Mutations in an antibody Fv designed against immunity protein 35

The target was immunity protein 35 of a polymorphic toxin system from Micromonosporaceae.

Target sequence: MVSLDEARAAAERFLDLQVRPQHPYTVVILGEYVEDEGDAWLFPYNGTGYIERNDPTEMMLGNYPIRVLKETGAADFSEQ

Starting heavy chain (HC) and light chain (LC), each numbered sequentially: VH: EVTLKESGPALVKPTQTLTLTCTFSGFSFKHYGMAMGWIRQPPGKALEWLANILSEDLKFYNPSLKNRLTISKDTSKNQVVLTMTNMDPVDTATYYCARYGNRSIKVWGQGTMVTVSS VL: DIQMTQSPSSLSASVGDRVTITCLASEDIRNELAWYQQKPGKAPKLLIYAASYLESGVPSRFSGSGSGTDYTLTISSLQPEDFATYYCQQLFSAEVTFGGGTKVEIK

The two are predicted to dock like this:
Amino acid sequence: MVSLDEARAAAERFLDLQVRPQHPYTVVILGEYVEDEGDAWLFPYNGTGYIERNDPTEMMLGNYPIRVLKETGAADFSEQ
Amino acid sequence: EVTLKESGPALVKPTQTLTLTCTFSGFSFKHYGMAMGWIRQPPGKALEWLANILSEDLKFYNPSLKNRLTISKDTSKNQVVLTMTNMDPVDTATYYCARYGNRSIKVWGQGTMVTVSS
Amino acid sequence: DIQMTQSPSSLSASVGDRVTITCLASEDIRNELAWYQQKPGKAPKLLIYAASYLESGVPSRFSGSGSGTDYTLTISSLQPEDFATYYCQQLFSAEVTFGGGTKVEIK
């Protein structure tokens, strides 16, 4: 079982590999919206320009939270 | 399995208001950042985006149609609703519901054909 | 708003041909581009997201490339089931925009 801190680190690594290379703006996990799904944690994320300034050019559309399994620490998009 | 189903009238008279409902299943439209929307396609023509709504109730509209469009959701019924006022024969099209994912439209409904004529 | 210019509007090709379709954005969209395939009477289907990432279940003969304003969909060896209309879409801005489509027909 991984802790929330370990799961967040896995989500940060997933962002570094799968999301941040595609975007010229800063992408952050929205810590206050992290969800416990029972067997997994959900980590929503978006661009800081959207979050802090409501800038639609730094908004990712349809980027469902990163899902990190509690048992393994495996991270993936939470798309069902 | 994720599914989207459009429903509404097949025939609308000019000047009337169109209301389309997308009923979805296989997911909850509750997680921050989730997005759904509407796209139309006139017969034989290109896709045209109409409106999007996020689970946090933020809304975006095609600027050329902004004054005619309203998008809303009812998460208790698993529905997203589009209203388009002052319909005209040029608005004859297939209307698609869409669910976004992975910075794209991941799931499309089958579409519903709406004809606008007298 | 961001305009997407897709070319060609149509093309004729034979099975086995390499097909290339381009989309030009009116400004840098930073790889926030998707490609869709649509067959007559059907809803579009996602092929490529984020300019170059292949959607699960899509054959490897499809590939996407490009950056900035210039993006390309390539079909390395056209198959009979690939005769369809293809659309690009930018998702860089919240006011998403489709290209005009490219119809791929049998020669």
């Amino acid at each position: 079982m991984v802790s929330l801190d370990e799961a967040r680190a896995a989500a940060e690594r997933f962002l570094d590999l799968q999301v941040r290379p595609q975007h010229p703006y800063t992408v952050v996990i929205l810590g206050e919206y992290v969800e416990d799904e029972g067997d997994a944690w959900l980590f929503p994320y978006n661009g800081t320009g959207y979050i802090e300034r409501n800038d639609p050019t730094e908004m990712m559309l349809g980027n469902y939270p990163i899902r990190v399994l509690k048992e393994t620490g495996a991270a993936d998009f939470s798309e069902q | 399995e994720v599914t989207l189903k459009e429903s509404g009238p097949a025939l609308v008279k000019p000047t009337q208001t169109l209301t389309l409902t997308c009923t979805f299943s296989g997911f909850s439209f509750k997680h921050y950042g989730m997005a759904m929307g509407w796209i139309r396609q006139p017969p034989g023509k290109a896709l045209e985006w109409l409106a999007n709504i996020l689970s946090e109730d933020l809304k975006f509209y095609n600027p050329s149609l902004k004054n005619r469009l309203t998008i809303s959701k009812d998460t208790s019924k698993n529905q997203v609703v589009l209203t388009m006022t002052n319909m005209d024969p040029v608005d004859t099209a297939t209307y698609y519901c869409a669910r976004y994912g992975n910075r794209s439209i991941k799931v499309w409904g089958q579409g519903t054909m709406v004809t606008v004529s007298s | 708003d961001i305009q997407m210019t897709q070319s060609p509007s149509s093309l004729s090709a034979s099975v086995g041909d390499r097909v290339t379709i381009t989309c030009l954005a009116s400004e840098d969209i930073r790889n926030e581009l998707a490609w869709y395939q649509q067959k007559p009477g059907k809803a579009p289907k996602l092929l490529i997201y984020a300019a170059s990432y292949l959607e699960s279940g899509v054959p490897s003969r499809f590939s996407g490339s490009g950056s900035g304003t210039d993006y390309t969909l390539t079909i390395s060896s056209l198959q009979p089931e690939d005769f369809a209309t293809y659309y690009c879409q930018q998702l860089f801005s919240a006011e998403v925009t489709f290209g005009g489509g490219t119809k791929v027909e049998i020669k």

All structures and effects described here came from computation, and none was measured in an experiment.

The first trial put glutamine in place of HC Leu54, a CDR-H2 residue that rested against target Met59 and Leu61. The score was essentially unchanged, and the starting sequence remained the working design. Glutamine kept Met59 but gave up Leu61, while HC Gly33 gained a backbone hydrogen bond with target Gly62 and LC Phe92 reached target Pro24. These additions may have offset the lost nonpolar contact.

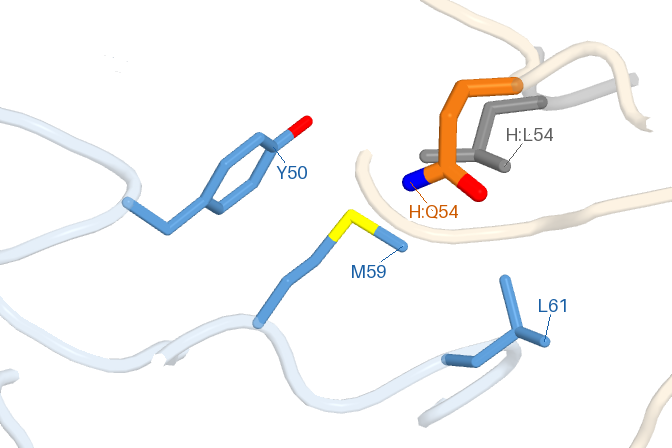
Glutamine (orange) in place of HC Leu54 (gray), with target Tyr50, Met59 and Leu61 in blue. Dashes in these pictures mark polar contacts in a single prediction; some don't hold up in repeat predictions, and the text doesn't count them.

Next came arginine in place of HC Asn102 in CDR-H3, which touched target Phe77 and shared a backbone hydrogen bond with target Gly62. The predicted gain was large, and this became the working design. Arginine kept the same partners. Elsewhere, HC Gly33 bonded to target Gly62, HC Leu58 and Phe60 reached target Asn54 and Pro56 respectively, and LC Glu32 lost its hydrogen bond to target His23. Arginine's long chain and flat guanidinium group may cover an aromatic ring better than asparagine can, though the contacts did not establish this.

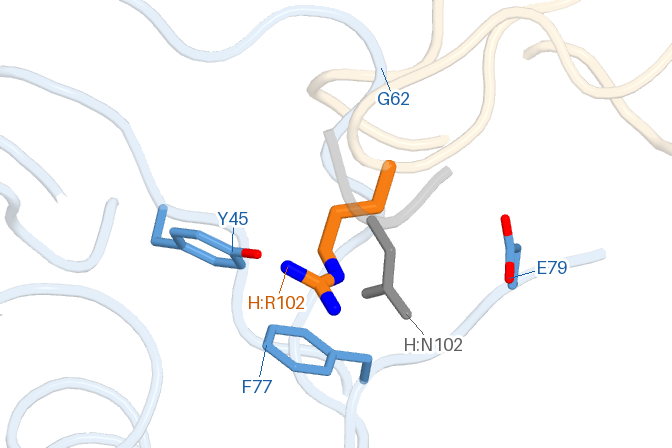
Arginine in place of HC Asn102, with target Tyr45, Gly62, Phe77 and Glu79.

Leucine was then tried in place of HC Gly33, the CDR-H1 residue now bonded to the backbone of target Gly62. The calculation strongly disfavored it. Leucine met target Asn46 and Tyr50, but the backbone bond disappeared, as did the contacts of HC Tyr32, Leu54 and Leu58 with target Tyr50, Met59 and Asn54 respectively. New contacts around target Gln22 and His23 did not compensate. A bulky side chain here probably pushed the neighboring loops out of position.

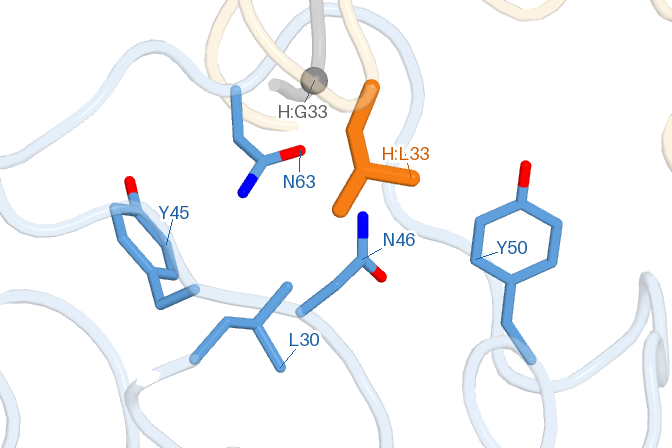
Leucine in place of HC Gly33, with target Leu30, Tyr45, Asn46, Tyr50 and Asn63.

The fourth trial put lysine in place of HC Arg102, which lay against target Phe77 and bonded to target Gly62. This variant was far inferior by the score. Lysine retained the backbone bond and formed a salt bridge with target Glu79, but it left Phe77. HC Gly33 also lost its bond to target Gly62, and HC Leu54 parted from target Leu61. Positive charge alone evidently did not account for arginine's advantage, which more likely depended on its shape.

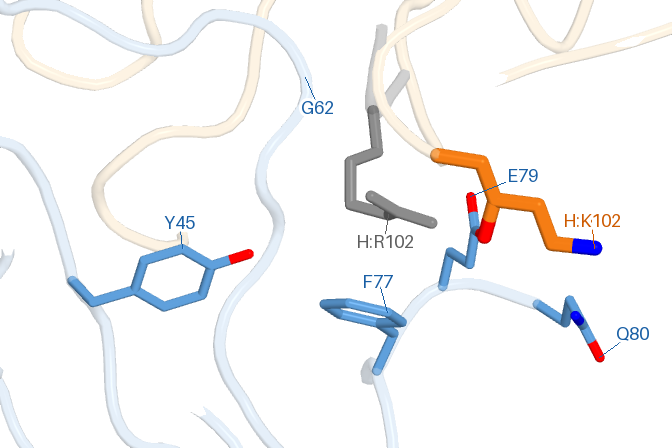
Lysine in place of HC Arg102, with target Tyr45, Gly62, Phe77, Glu79 and Gln80.

At the base of CDR-H3, lysine went in place of HC Arg99, a hydrogen-bond partner of target Tyr64. The calculation had no real preference, so arginine stayed. Lysine, another long hydrogen-bond donor, made the same link to Tyr64 and appeared to be an adequate substitute, even though HC Arg102 lost its backbone bond with target Gly62.

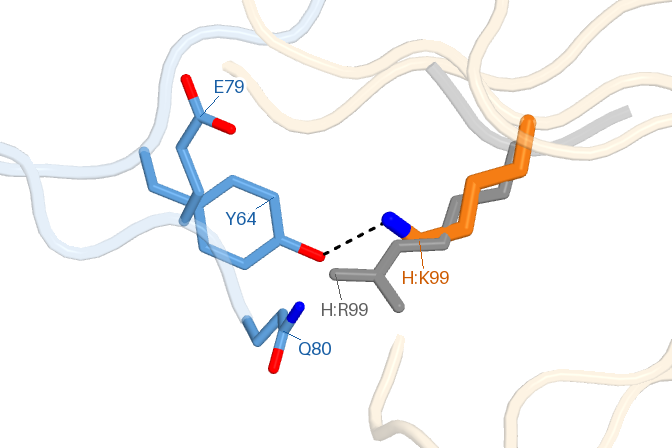
Lysine in place of HC Arg99, with target Tyr64, Glu79 and Gln80.

Valine in place of HC Arg99 altered the same partner of target Tyr64. This mutation was expected to reduce affinity. Valine only grazed the tyrosine, and contacts were lost between HC Leu58 and target Asn54 and between LC Glu95 and target Pro56. A short, branched side chain may have filled the site less well than arginine or lysine.

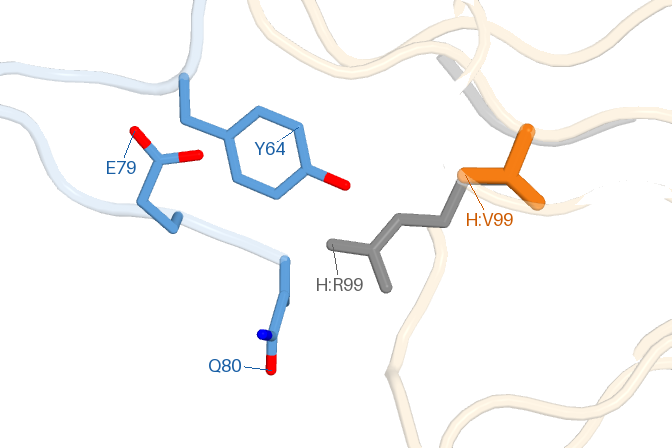
Valine in place of HC Arg99, with target Tyr64, Glu79 and Gln80.

The seventh trial put valine in place of HC Met34, which leaned on target Tyr64 from CDR-H1. The result was a predicted loss. Valine still touched Tyr64, but HC Leu58 and LC Glu95 again drew away from target Asn54 and Pro56. The local contacts offered no explanation, though branching close to the backbone may have shifted how the binder sat.

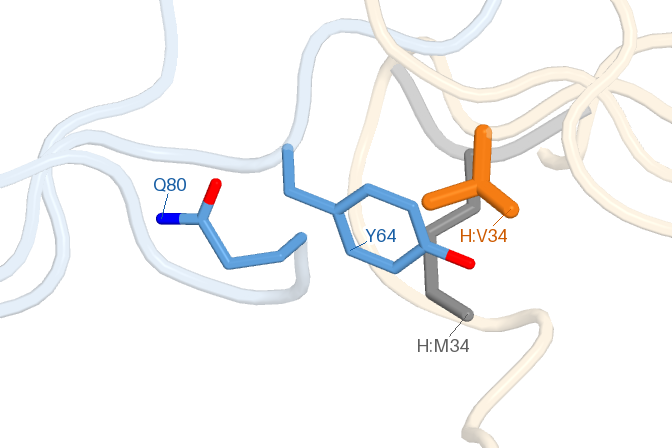
Valine in place of HC Met34, with target Tyr64 and Gln80.

Histidine followed in place of HC Leu54, which in the working design touched target Tyr50, Met59 and Leu61. It was inferior by the score. Histidine held Met59 and Leu61 but not Tyr50, and HC Tyr32, Leu58 and Phe60 lost contacts along the target stretch from Tyr50 to Pro56. Although HC Gly33 gained a backbone bond with target Asn63, the rigid ring seemed to fit less well than leucine.

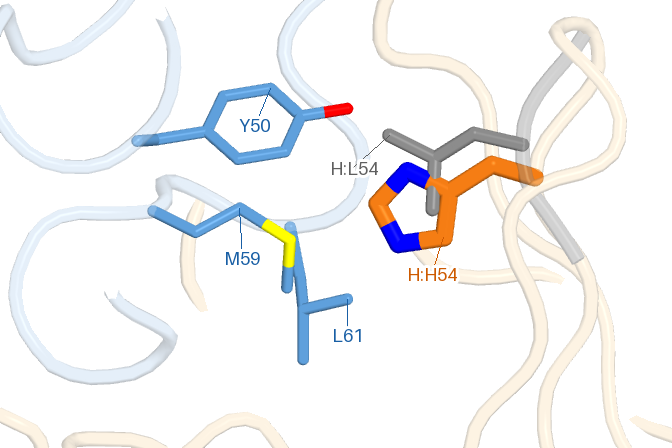
Histidine in place of HC Leu54, with target Tyr50, Met59 and Leu61.

The ninth trial combined phenylalanine in place of HC Leu54 with lysine in place of HC Arg99. The leucine had touched target Tyr50, Met59 and Leu61, and the arginine had bonded to target Tyr64. Together the mutations brought a large predicted loss. Phenylalanine lost Tyr50 and HC Ala35 separated from target Leu61, while lysine bonded to target Tyr64 and Gln80. Because the lysine alone had been neutral in the same working design, phenylalanine was the likely cause, perhaps through crowding.

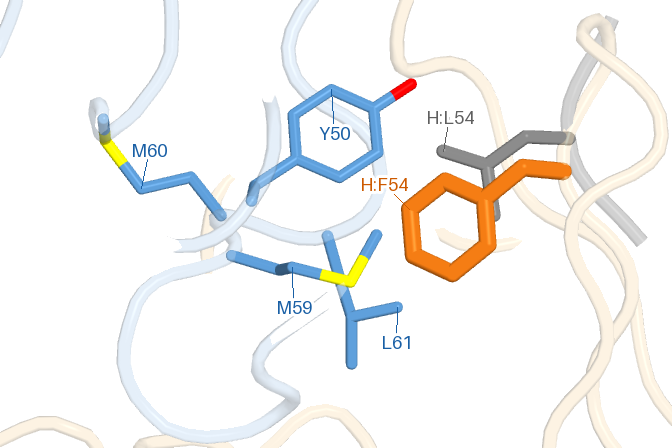
Phenylalanine in place of HC Leu54, with target Tyr50, Met59, Met60 and Leu61.

The next trial paired tyrosine in place of LC Arg30 with aspartate in place of LC Ser52. The arginine, in CDR-L1, lay against target Pro24, and the serine, in CDR-L2, had no lasting contact with the target. The pair was strongly favored by the calculation, and both mutations entered the working design. Tyrosine kept the Pro24 contact, aspartate found no steady partner, and LC Phe92 reached target Thr57. Aromatic rings often stack well on proline, which offers one explanation, but neither mutation was tested alone.

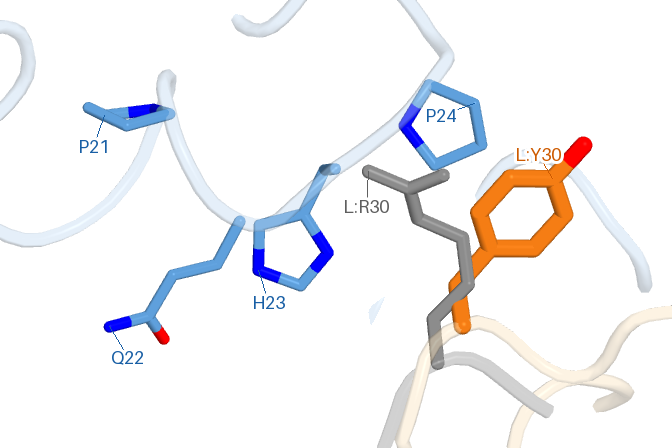
Tyrosine in place of LC Arg30, with target Pro21, Gln22, His23 and Pro24.

In CDR-H2, serine was tried in place of HC Leu58, which contacted target Tyr50 and Asn54. The mutation was expected to enhance affinity and was carried forward. Serine stayed against Tyr50 and added a hydrogen bond to it, while HC Phe60 extended onto target Tyr50 and Asn54. HC Arg99 lost its bond to target Tyr64, and LC Phe92 left target Thr57. The small polar residue probably suited the tyrosine while making room for the nearby phenylalanine.

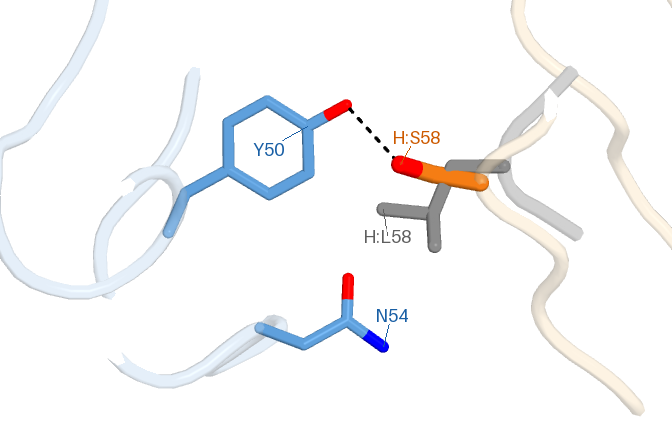
Serine in place of HC Leu58, with target Tyr50 and Asn54.

The twelfth trial put tryptophan in place of HC Phe60, which now covered target Tyr50, Asn54, Pro56 and Met59. Neither a gain nor a loss was predicted, and phenylalanine stayed. Tryptophan covered the same residues, while LC Phe92 regained target Thr57 and LC Glu95 left target Pro56. This surface seemed to accept either aromatic side chain without rewarding the larger one.

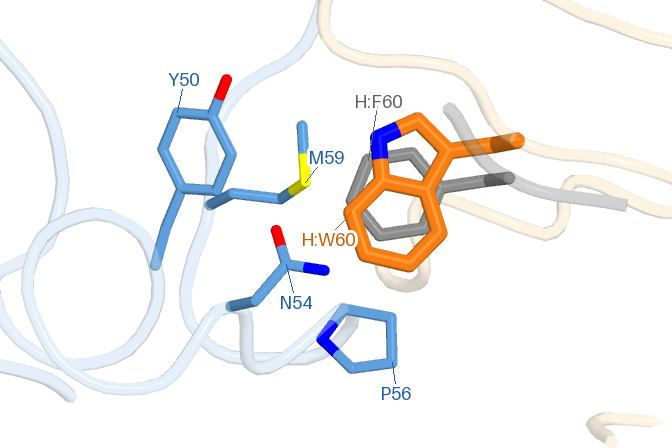
Tryptophan in place of HC Phe60, with target Tyr50, Asn54, Pro56 and Met59.

Serine then went in place of HC Arg102, still the partner of target Gly62 and Phe77. The change was disfavored by the calculation. Serine made only glancing contact with target Gly62 and Glu79, and the backbone of HC Ser28 lost a hydrogen bond to target Gln80. The new side chain was probably too short to reach Phe77 and help seat the loop.

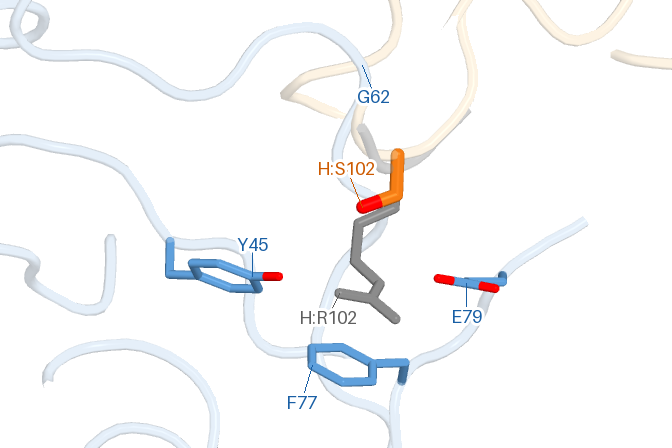
Serine in place of HC Arg102, with target Tyr45, Gly62, Phe77 and Glu79.

Another trial put tryptophan in place of HC Leu54, at that point in contact with target Met59 and Leu61. It was expected to reduce affinity sharply. Tryptophan kept both contacts and hydrogen-bonded to the backbone of target Met60, and HC Tyr100 and LC Leu91 gained contacts too. However, HC Ala35 left target Leu61, and HC Glu56 and Ser28 lost their bonds to target Tyr50 and Gln80. As with histidine and phenylalanine, a ring here appeared to disturb the surrounding fit.

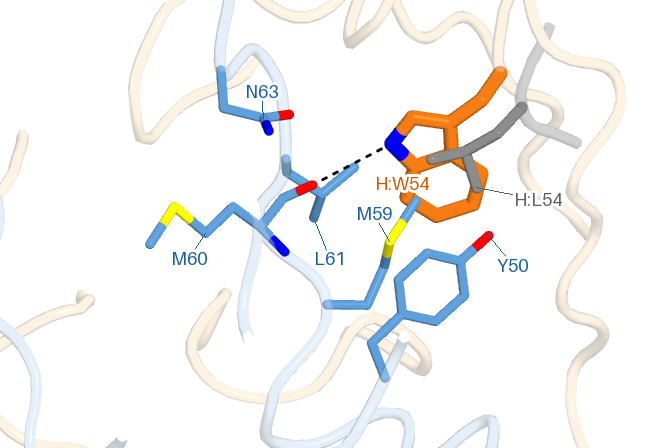
Tryptophan in place of HC Leu54, with target Tyr50, Met59, Met60, Leu61 and Asn63.

Methionine was tried in place of HC Arg99, which by then only brushed target Gln80. The two were about level by the score, and arginine was retained. Methionine had only marginal contact with target Tyr64, and HC Ser28 lost its bond to target Gln80. Taken with lysine and valine in an earlier working design, this suggested that length and flexibility mattered more here than charge.

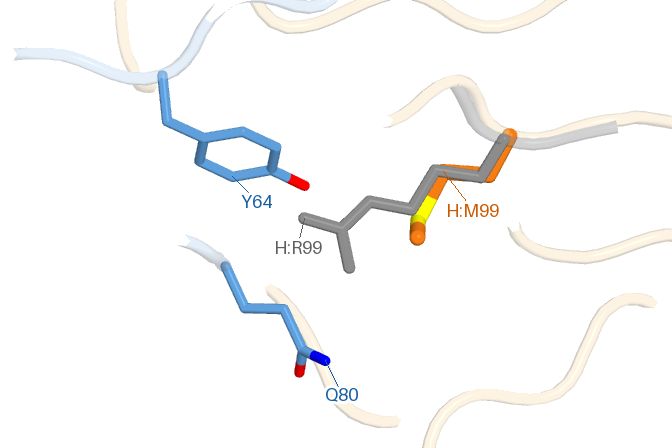
Methionine in place of HC Arg99, with target Tyr64 and Gln80.

The sixteenth trial combined phenylalanine in place of HC Tyr32 with tryptophan in place of HC Phe60. The CDR-H1 tyrosine sat against target Leu30, Tyr33, Pro44 and Tyr50, and HC Phe60 against target Tyr50, Asn54, Pro56 and Met59. Predicted affinity hardly moved, and neither mutation was kept. The new phenylalanine exchanged target Tyr50 for Ile51 and held the rest, while tryptophan behaved as it had alone. The ring at HC position 32 therefore seemed sufficient without its hydroxyl.

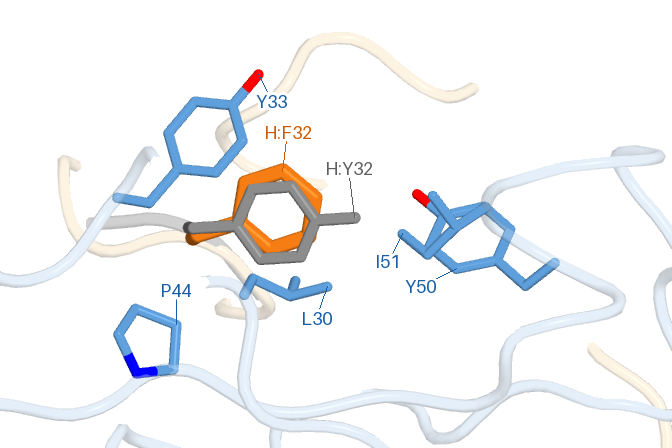
Phenylalanine in place of HC Tyr32, with target Leu30, Tyr33, Pro44, Tyr50 and Ile51.

Also in CDR-H1, phenylalanine went in place of HC His31, which hydrogen-bonded to target Glu35 and Tyr64. The calculation rated the two about equally, so histidine remained. Phenylalanine gave up those bonds but nestled against target Glu35, Leu42, Pro65 and Gln80, and HC Gly33 gained a backbone bond with target Asn63. Broader packing apparently balanced the lost polar interactions.

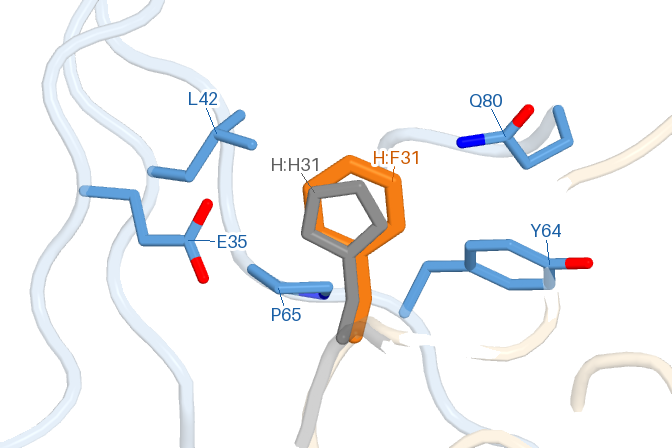
Phenylalanine in place of HC His31, with target Glu35, Leu42, Tyr64, Pro65 and Gln80.

The eighteenth trial paired valine in place of HC Glu56 with leucine in place of LC Tyr30. The glutamate, in CDR-H2, touched and hydrogen-bonded to target Tyr50, while the LC tyrosine rested on target Pro24. This combination was inferior by the score. Valine scarcely reached Tyr50, and although leucine kept Pro24, LC Phe92 lost it. The missing hydrogen bond, the thinner aromatic cover on the proline, or both could have been responsible.

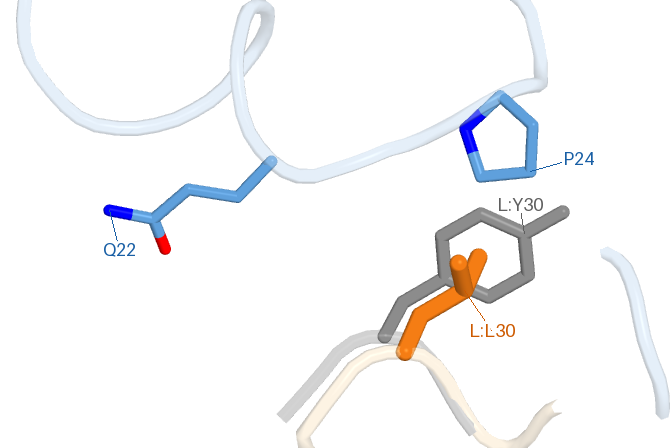
Leucine in place of LC Tyr30, with target Gln22 and Pro24.

The best design overall was the working design from the eleventh trial, carrying HC Ser58, HC Arg102, LC Tyr30 and LC Asp52. It was far superior to the start by the score, and its interface was predicted with confidence.

Final sequences: VH: EVTLKESGPALVKPTQTLTLTCTFSGFSFKHYGMAMGWIRQPPGKALEWLANILSEDSKFYNPSLKNRLTISKDTSKNQVVLTMTNMDPVDTATYYCARYGRRSIKVWGQGTMVTVSS VL: DIQMTQSPSSLSASVGDRVTITCLASEDIYNELAWYQQKPGKAPKLLIYAADYLESGVPSRFSGSGSGTDYTLTISSLQPEDFATYYCQQLFSAEVTFGGGTKVEIK

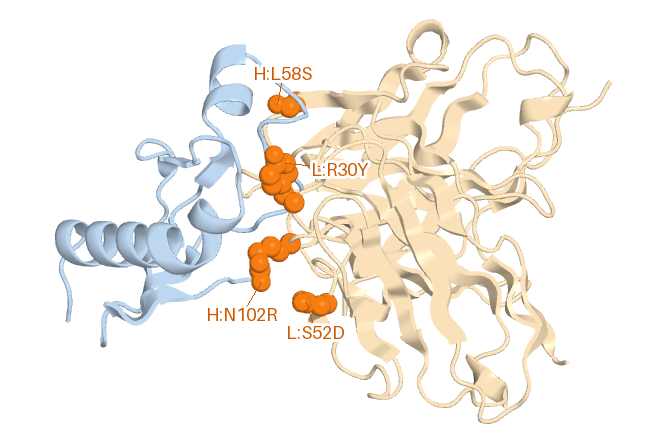
The final complex, with the target pale blue, the binder pale orange and the side chains that differ from the start as orange spheres.

The predictions favored a binder that fitted closely around the target loop from Met59 to Tyr64, using HC Gly33, Met34, Ala35, Leu54, Tyr100 and Arg102. The clearest preferences were for arginine at HC 102, against target Phe77, and for glycine over leucine at HC 33, with both residues bonding to the backbone of target Gly62. HC 54 did best with a medium-sized side chain without a ring, either leucine or glutamine, and HC 34 did better with methionine than valine.

Around target Tyr50, the calculation favored a small hydrogen-bonding residue at HC 58 beside phenylalanine or tryptophan at HC 60, with HC Glu56 supplying a further hydrogen bond. The ring-bearing residues tried at HC 31 and 32 served about equally, as did the long side chains at HC 99. LC Tyr30 and Phe92 covered target Pro24 in the best design, although the separate contributions of LC Tyr30, LC Asp52 and HC Glu56 remained unresolved. The predictions argued against rings at HC 54, bulk at HC 33, valine at HC 34 or 99, and lysine or serine at HC 102, even where the replacement offered a new hydrogen bond or salt bridge.